Side-chain replacements in a minibinder against a Psychroflexus nucleoid-associated protein

The binder covers a methionine-rich surface formed by helices near both ends of the target chain and by its C-terminal tail. The target is the nucleoid-associated protein SAMN05421540_103162 from Psychroflexus, and the 90-residue binder meets it mainly through two helices. All structures and changes in binding are computed, not measured.

Target sequence: MFGDMMGMMSKLKEAQQKVEETKKRLDTVTLSEQSNDGLLKVTITANREIKSLDIDDELFEDKEQLEDYLILTLNKAIQKATEVNEAEISAVAKDGMPDIPGLTS

Starting binder: SNEDQKEVLELLREFFRDFLEDVKEELREVRRNGDEGAEYTPEEVKELAREFFRIFKRLLNDLFEDFDPEMRKEIQEIIEEMEEMLRKLQ

Backbone model:
Amino acid sequence: MFGDMMGMMSKLKEAQQKVEETKKRLDTVTLSEQSNDGLLKVTITANREIKSLDIDDELFEDKEQLEDYLILTLNKAIQKATEVNEAEISAVAKDGMPDIPGLTS
Amino acid sequence: SNEDQKEVLELLREFFRDFLEDVKEELREVRRNGDEGAEYTPEEVKELAREFFRIFKRLLNDLFEDFDPEMRKEIQEIIEEMEEMLRKLQ
Repeated sequence: MFGDMMGMMSKLKEAQQKVEETKKRLDTVTLSEQSNDGLLKVTITANREIKSLDIDDELFEDKEQLEDYLILTLNKAIQKATEVNEAEISAVAKDGMPDIPGLTS
Repeated sequence: SNEDQKEVLELLREFFRDFLEDVKEELREVRRNGDEGAEYTPEEVKELAREFFRIFKRLLNDLFEDFDPEMRKEIQEIIEEMEEMLRKLQ
């Protein structure tokens, strides 16, 4: 009985460590997103840190147009980063708990 | 996806419940038989349970910190339920 508790503690620590390590690794995972016409390009990490913006000079001609492009494209980038983040962390959490019957079958 | 995350959360709930049941059984065995047959005192078992919960809470927060307010509220309710169950072990 107590040995089962120590085994469960060890599995929990391993899962927590793997998730923590994955969250750090996701700082280096970059994703690209752009406006439909390619005039605005965004590079973001899988932890939603915006690394760069590539704004075509054409967009500076109309401030409200630039603002609309930024809102649309940044939200797309954030959504994409969120999807990758959640998938990676969920996968690692399941892998870190390999002896949990529901996860494996 | 949101359904994958709910599945992970449910599996973690079962993992915690299995752990807590093992804690309860160990404490019952110590009370029934005294210190013979147990490597640890009741206080050591309870301290293990507190440590387990602390790491478990960190794992839940790390797994689900970026989720919408609805999911965060559900996770907080689970944490509060677990804290209450742990308190009853005292």

Each mutant derives from the incumbent, the best design so far. Replaced residues belong to the binder, and the partners they contact belong to the target.

The first mutant combines E26→K in helix 1 with L48→R and L59→Y in helix 2. Initially, E26 touches target M5, L48 covers M5, M6 and M9, and L59 meets A15, Q16 and V19. The combination is predicted to be detrimental. K26 and R48 move to target F2, while Y59 meets L12, A15 and Q16. Placing a charge where leucine covered methionines may contribute to the loss.

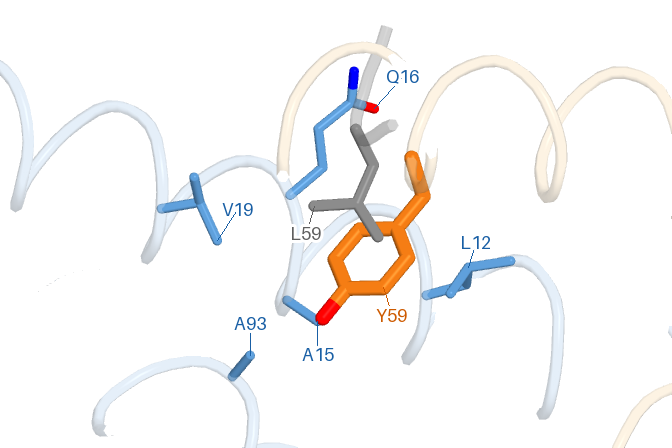
L59→Y, with the old side chain gray, the new one orange, and target L12, A15, Q16 and V19 blue. These views use one predicted model apiece and draw its polar contacts as dashes; some don't hold up in repeat predictions, and the text doesn't count them.

L59→N and E65→I alter the same leucine and a glutamate salt-bridged to target K23. The modelled complex seems more tightly bound, and this mutant becomes the incumbent. The pose shifts: N59 hydrogen-bonds to the backbone of target L12 and touches M97, while I65 lies against E86, I89 and S90. Either the hydrogen bond or the new packing could be responsible.

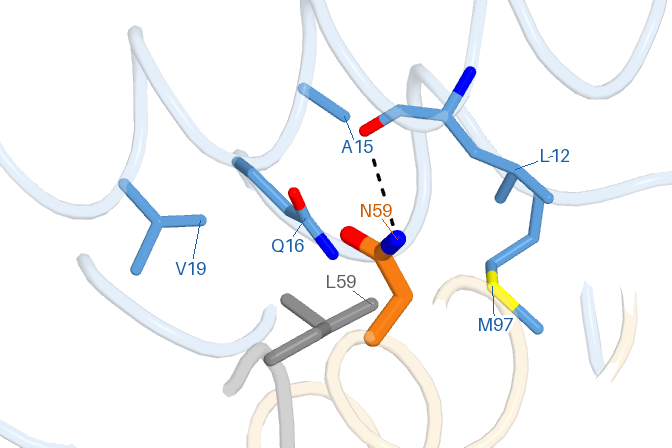
L59→N beside target L12, A15, Q16, V19 and M97.

V8→I and D62→L replace a valine touching target L103 and an aspartate that meets V19 and I89 and pairs with K23. Compared with the incumbent, this binder shows a loss of predicted affinity. I8 retains its partner and L62 adds A93, but the salt bridge disappears and nearby packing thins. The extra hydrophobic surface apparently fails to compensate.

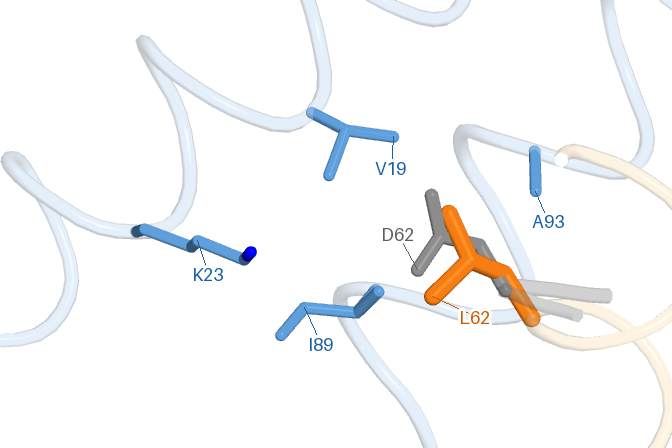
D62→L beside target V19, K23, I89 and A93.

A49→L enlarges a residue that grazes target M5, and N59→Q lengthens the amide bonded to the L12 backbone. The binder is expected to hold the target far less firmly. L49 remains marginal, Q59 bonds instead to the backbone of A93, and binder D62 approaches the like-charged target E20. That repulsion, or crowding around L49, may be costly.

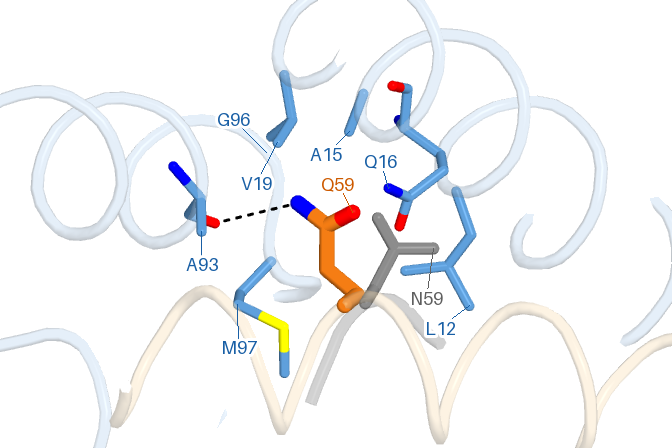
N59→Q beside target L12, A15, A93 and M97.

V23→I, L48→I and F56→M change residues that respectively brush target M5, touch F2, and cover L12 and M97. The computed effect is inconsequential, and the incumbent stays. I23 meets F2 and M5 and I48 adds M6, whereas M56 scarcely reaches its partners. Small gains and losses in hydrophobic packing may cancel.

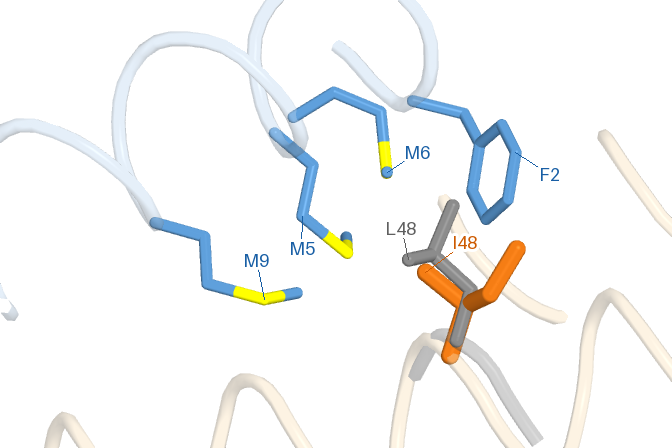
L48→I beside target F2, M5, M6 and M9.

F56→M, at the contact with target L12 and M97, is next paired with L63→V, where leucine touches A93 and K94 and makes a backbone hydrogen bond to S90. The modelled complex seems about as tightly bound, and neither replacement is kept. M56 adds P98, and V63 adds M97 while preserving the bond. Contacts lost by binder V8 and D62 may offset these additions.

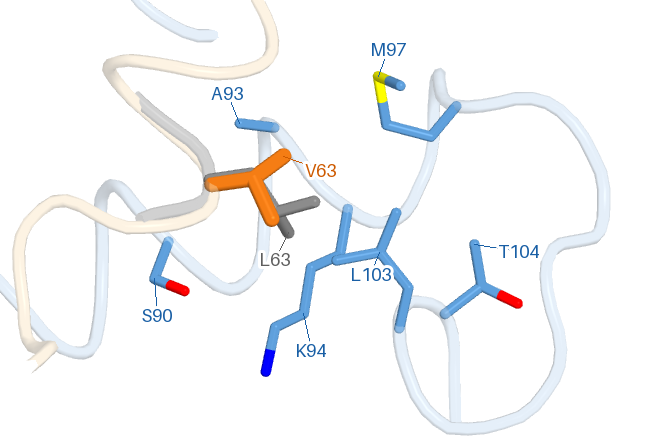
L63→V beside target S90, A93, K94 and M97.

V8→I, L11→M and V45→A alter contacts with target L103, G102 and F2, respectively. Relative to the incumbent, predicted affinity falls sharply. No reliable pose emerges, so contacts cannot explain the result.

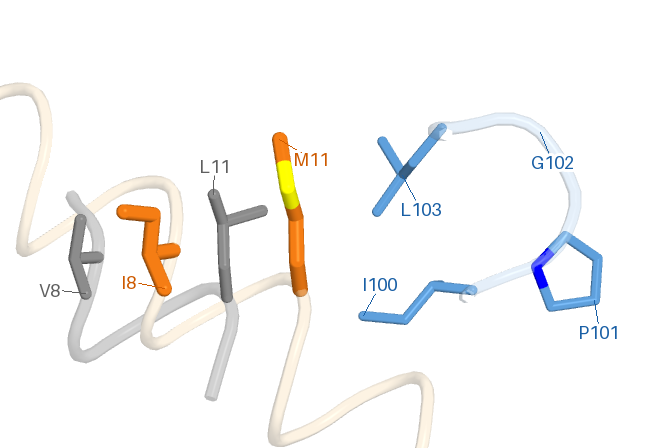
L11→M and V8→I beside target I100, P101, G102 and L103.

E51→G removes a side chain lying against target M9, and F56→Q replaces the ring on L12 and M97. The binder is predicted to hold the target much less firmly, and its placement is uncertain. Glycine may destabilize helix 2, and glutamine may suit this hydrophobic site less well than phenylalanine or methionine.

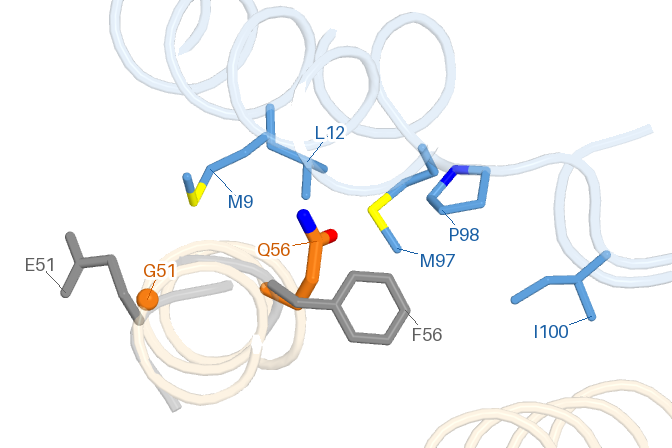
F56→Q and E51→G, superimposed on the incumbent's pose, with target M9, L12, M97, P98 and I100.

L48→E and R58→Q change residues resting on target F2 and Q16, respectively. The pair is computed to be strongly detrimental. Q58 hydrogen-bonds to Q16, while E48 leaves F2 for M6. A charge among these nonpolar residues is a plausible cause, consistent with the earlier mutant carrying arginine here.

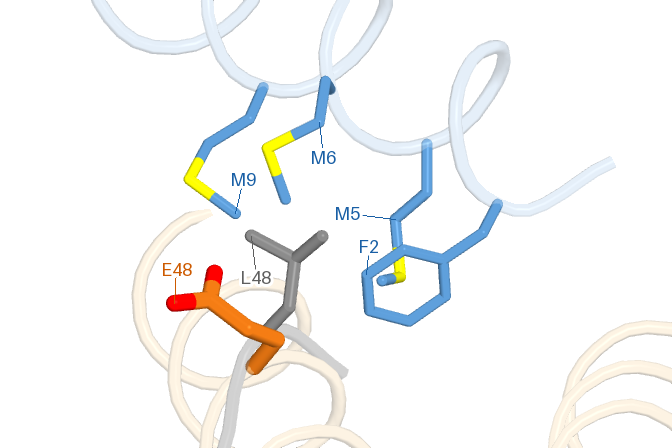
L48→E beside target F2, M5, M6 and M9.

E51→L and F64→W replace the glutamate on target M9 and a phenylalanine on L103. The modelled complex seems far more loosely bound. Without a dependable pose the cause remains open, although tryptophan may be too bulky at position 64.

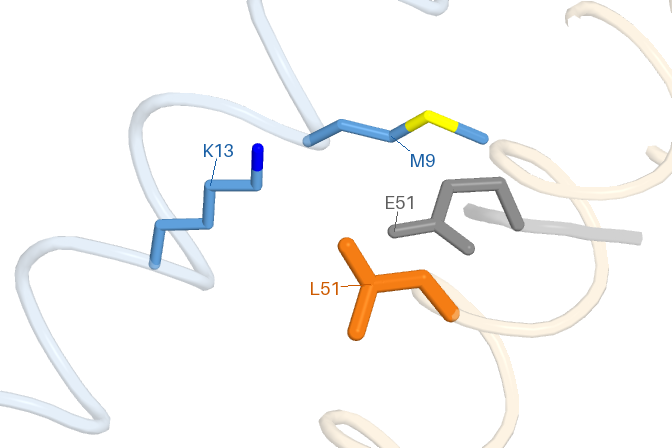
E51→L beside target M9 and K13.

L11→S and F19→A shorten side chains touching target G102 and M5, while N59→L restores leucine in place of the amide bonded to L12. Against the incumbent, this binder gains predicted affinity, and all three replacements are carried forward. S11 and A19 make only glancing contact, but L59 spans target L12, A15, Q16, A93 and M97. Binder D22 also bonds to the backbone of target M1, and binder V23 reaches F2. Leucine probably fills the space between the target helices well, and the smaller residues may let helix 1 settle differently.

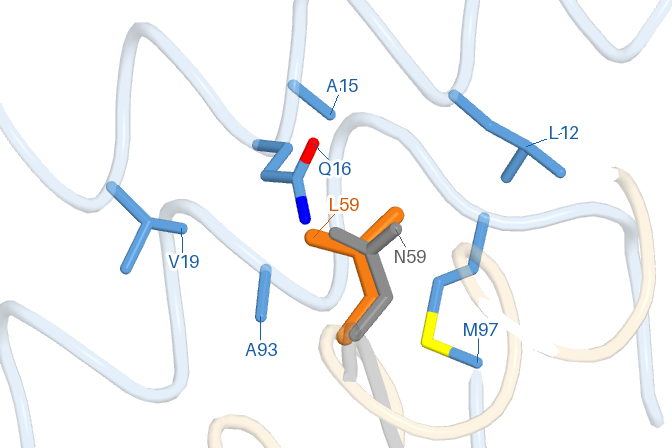
N59→L beside target L12, A15, Q16, A93 and M97.

V8→W and V23→I enlarge one valine on target G102 and L103 and another on F2 and M5. The binder is expected to hold the target less firmly. Both positions keep their partners, and W8 even adds hydrogen bonds to the backbone of G102 and L103, so the contacts leave the loss unexplained.

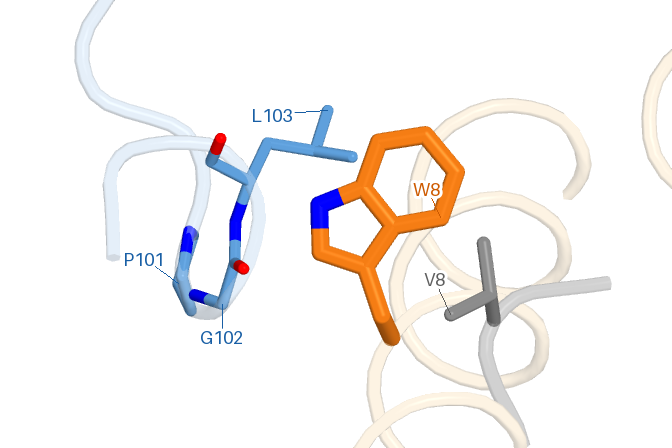
V8→W beside target P101, G102 and L103.

L63→V and F64→L shrink adjacent residues, the first now touching target K94, M97 and L103, the second L103. The pair is predicted to be beneficial, giving a new incumbent. V63 meets A93 and K94 and keeps the backbone bond to S90. L64 only skims target L103, which binder L60 now contacts. The reduced bulk may permit closer packing, though neither replacement is tested alone.

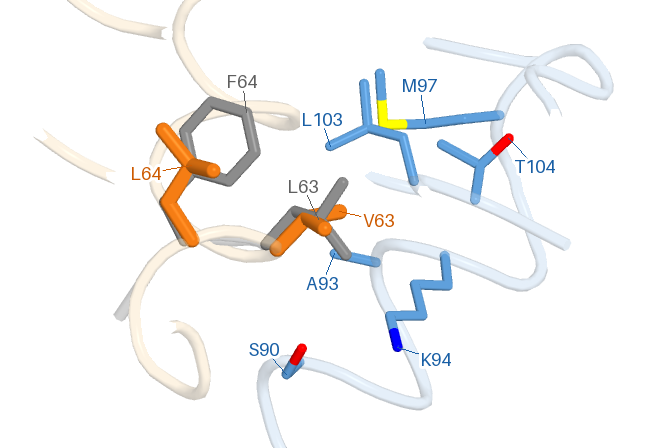
L63→V and F64→L beside target S90, A93, K94, M97 and L103.

Y40→F changes a loop residue on target F2, and L48→I a residue now covering F2 and M6. The modelled complex seems about as tightly bound, and the incumbent is retained. Both new side chains touch F2 and M6, suggesting that similar hydrophobic shapes serve equally well here.

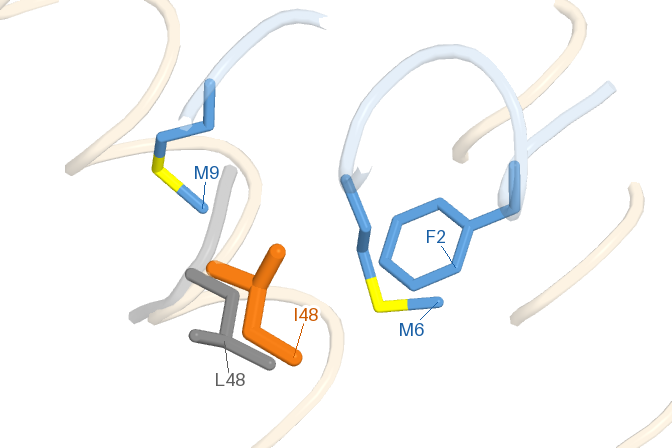
L48→I beside target F2, M6 and M9.

L12→I, F15→G and L60→M alter binder residues that respectively contact target L103, the pair P98 and I100, and the pair M97 and L103. Compared with the incumbent, the mutant shows a large loss of predicted affinity. Binder I12 only grazes the tail, G15 has no stable partner, and M60 keeps just M97. Binder I55 and F56 also lose contacts. The eroded hydrophobic packing probably outweighs new polar bonds from binder D66 to target S90 and K94.

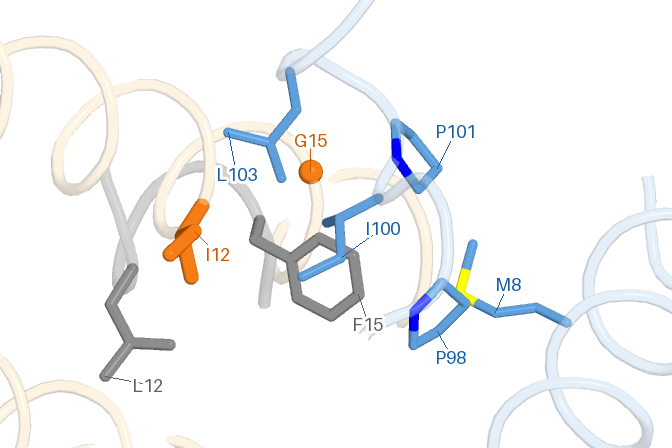
F15→G and L12→I beside target M8, P98, I100, P101 and L103.

F15→W enlarges the ring on target P98 and I100, and L59→E replaces the leucine spanning L12, A15, Q16, A93 and M97. The binder is predicted to hold the target far less firmly, and no trustworthy pose is obtained. Burying a carboxylate at position 59 would probably be costly, and tryptophan may also crowd the tail.

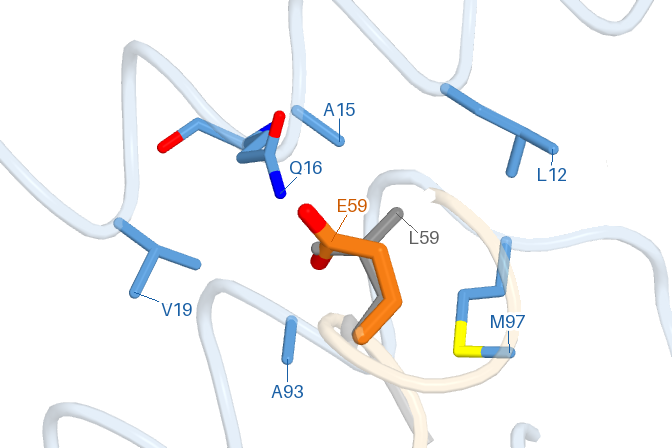
L59→E, superimposed on the incumbent's pose, with target L12, A15, Q16, A93 and M97.

The best design carries L11→S, F19→A, L63→V, F64→L and E65→I, with position 59 returned to leucine. It has a confidently modelled interface and is predicted to bind far better than the starting binder.

Final binder: SNEDQKEVLESLREFFRDALEDVKEELREVRRNGDEGAEYTPEEVKELAREFFRIFKRLLNDVLIDFDPEMRKEIQEIIEEMEEMLRKLQ

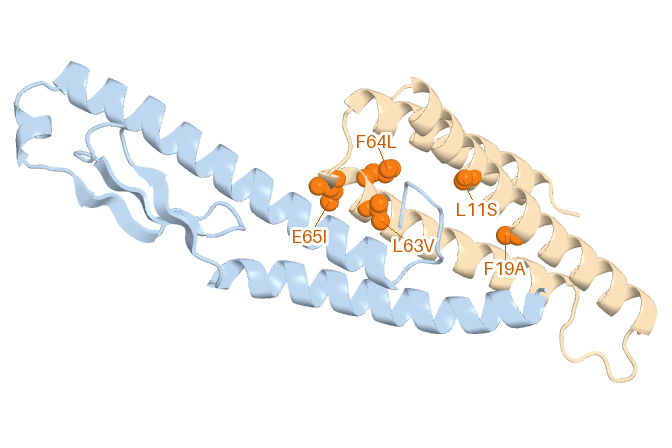
The final complex, with the target pale blue, the binder pale orange, and side chains that differ from the start as orange spheres.

The predictions favor a continuous hydrophobic face on the binder. At its centre, F52, I55, F56, L59 and L60 cover the surface around target M9, L12 and M97. Leucine appears to suit position 59, although asparagine also features in an improved mutant, and position 56 tolerates methionine. Binder V23, Y40, V45 and L48 surround target F2, with similar nonpolar residues accepted at 40 and 48, while binder V8, L12 and F15 hold the tail. Near the end of helix 2, the favored arrangement is an aspartate at 62 paired with target K23, followed by aliphatic residues at 63 to 65. Small side chains suffice at 11 and 19.

Because every mutant combines replacements, what to avoid at any one position remains an inference. The predictions disfavor mutants with a charge at 48 or 59, glutamine at 56 or 59, tyrosine at 59, added bulk at 8 or 64, or the loss of F15, E51 or the D62 salt bridge. They also suggest that extra hydrogen bonds are a poor exchange for well-fitted hydrophobic packing on this surface.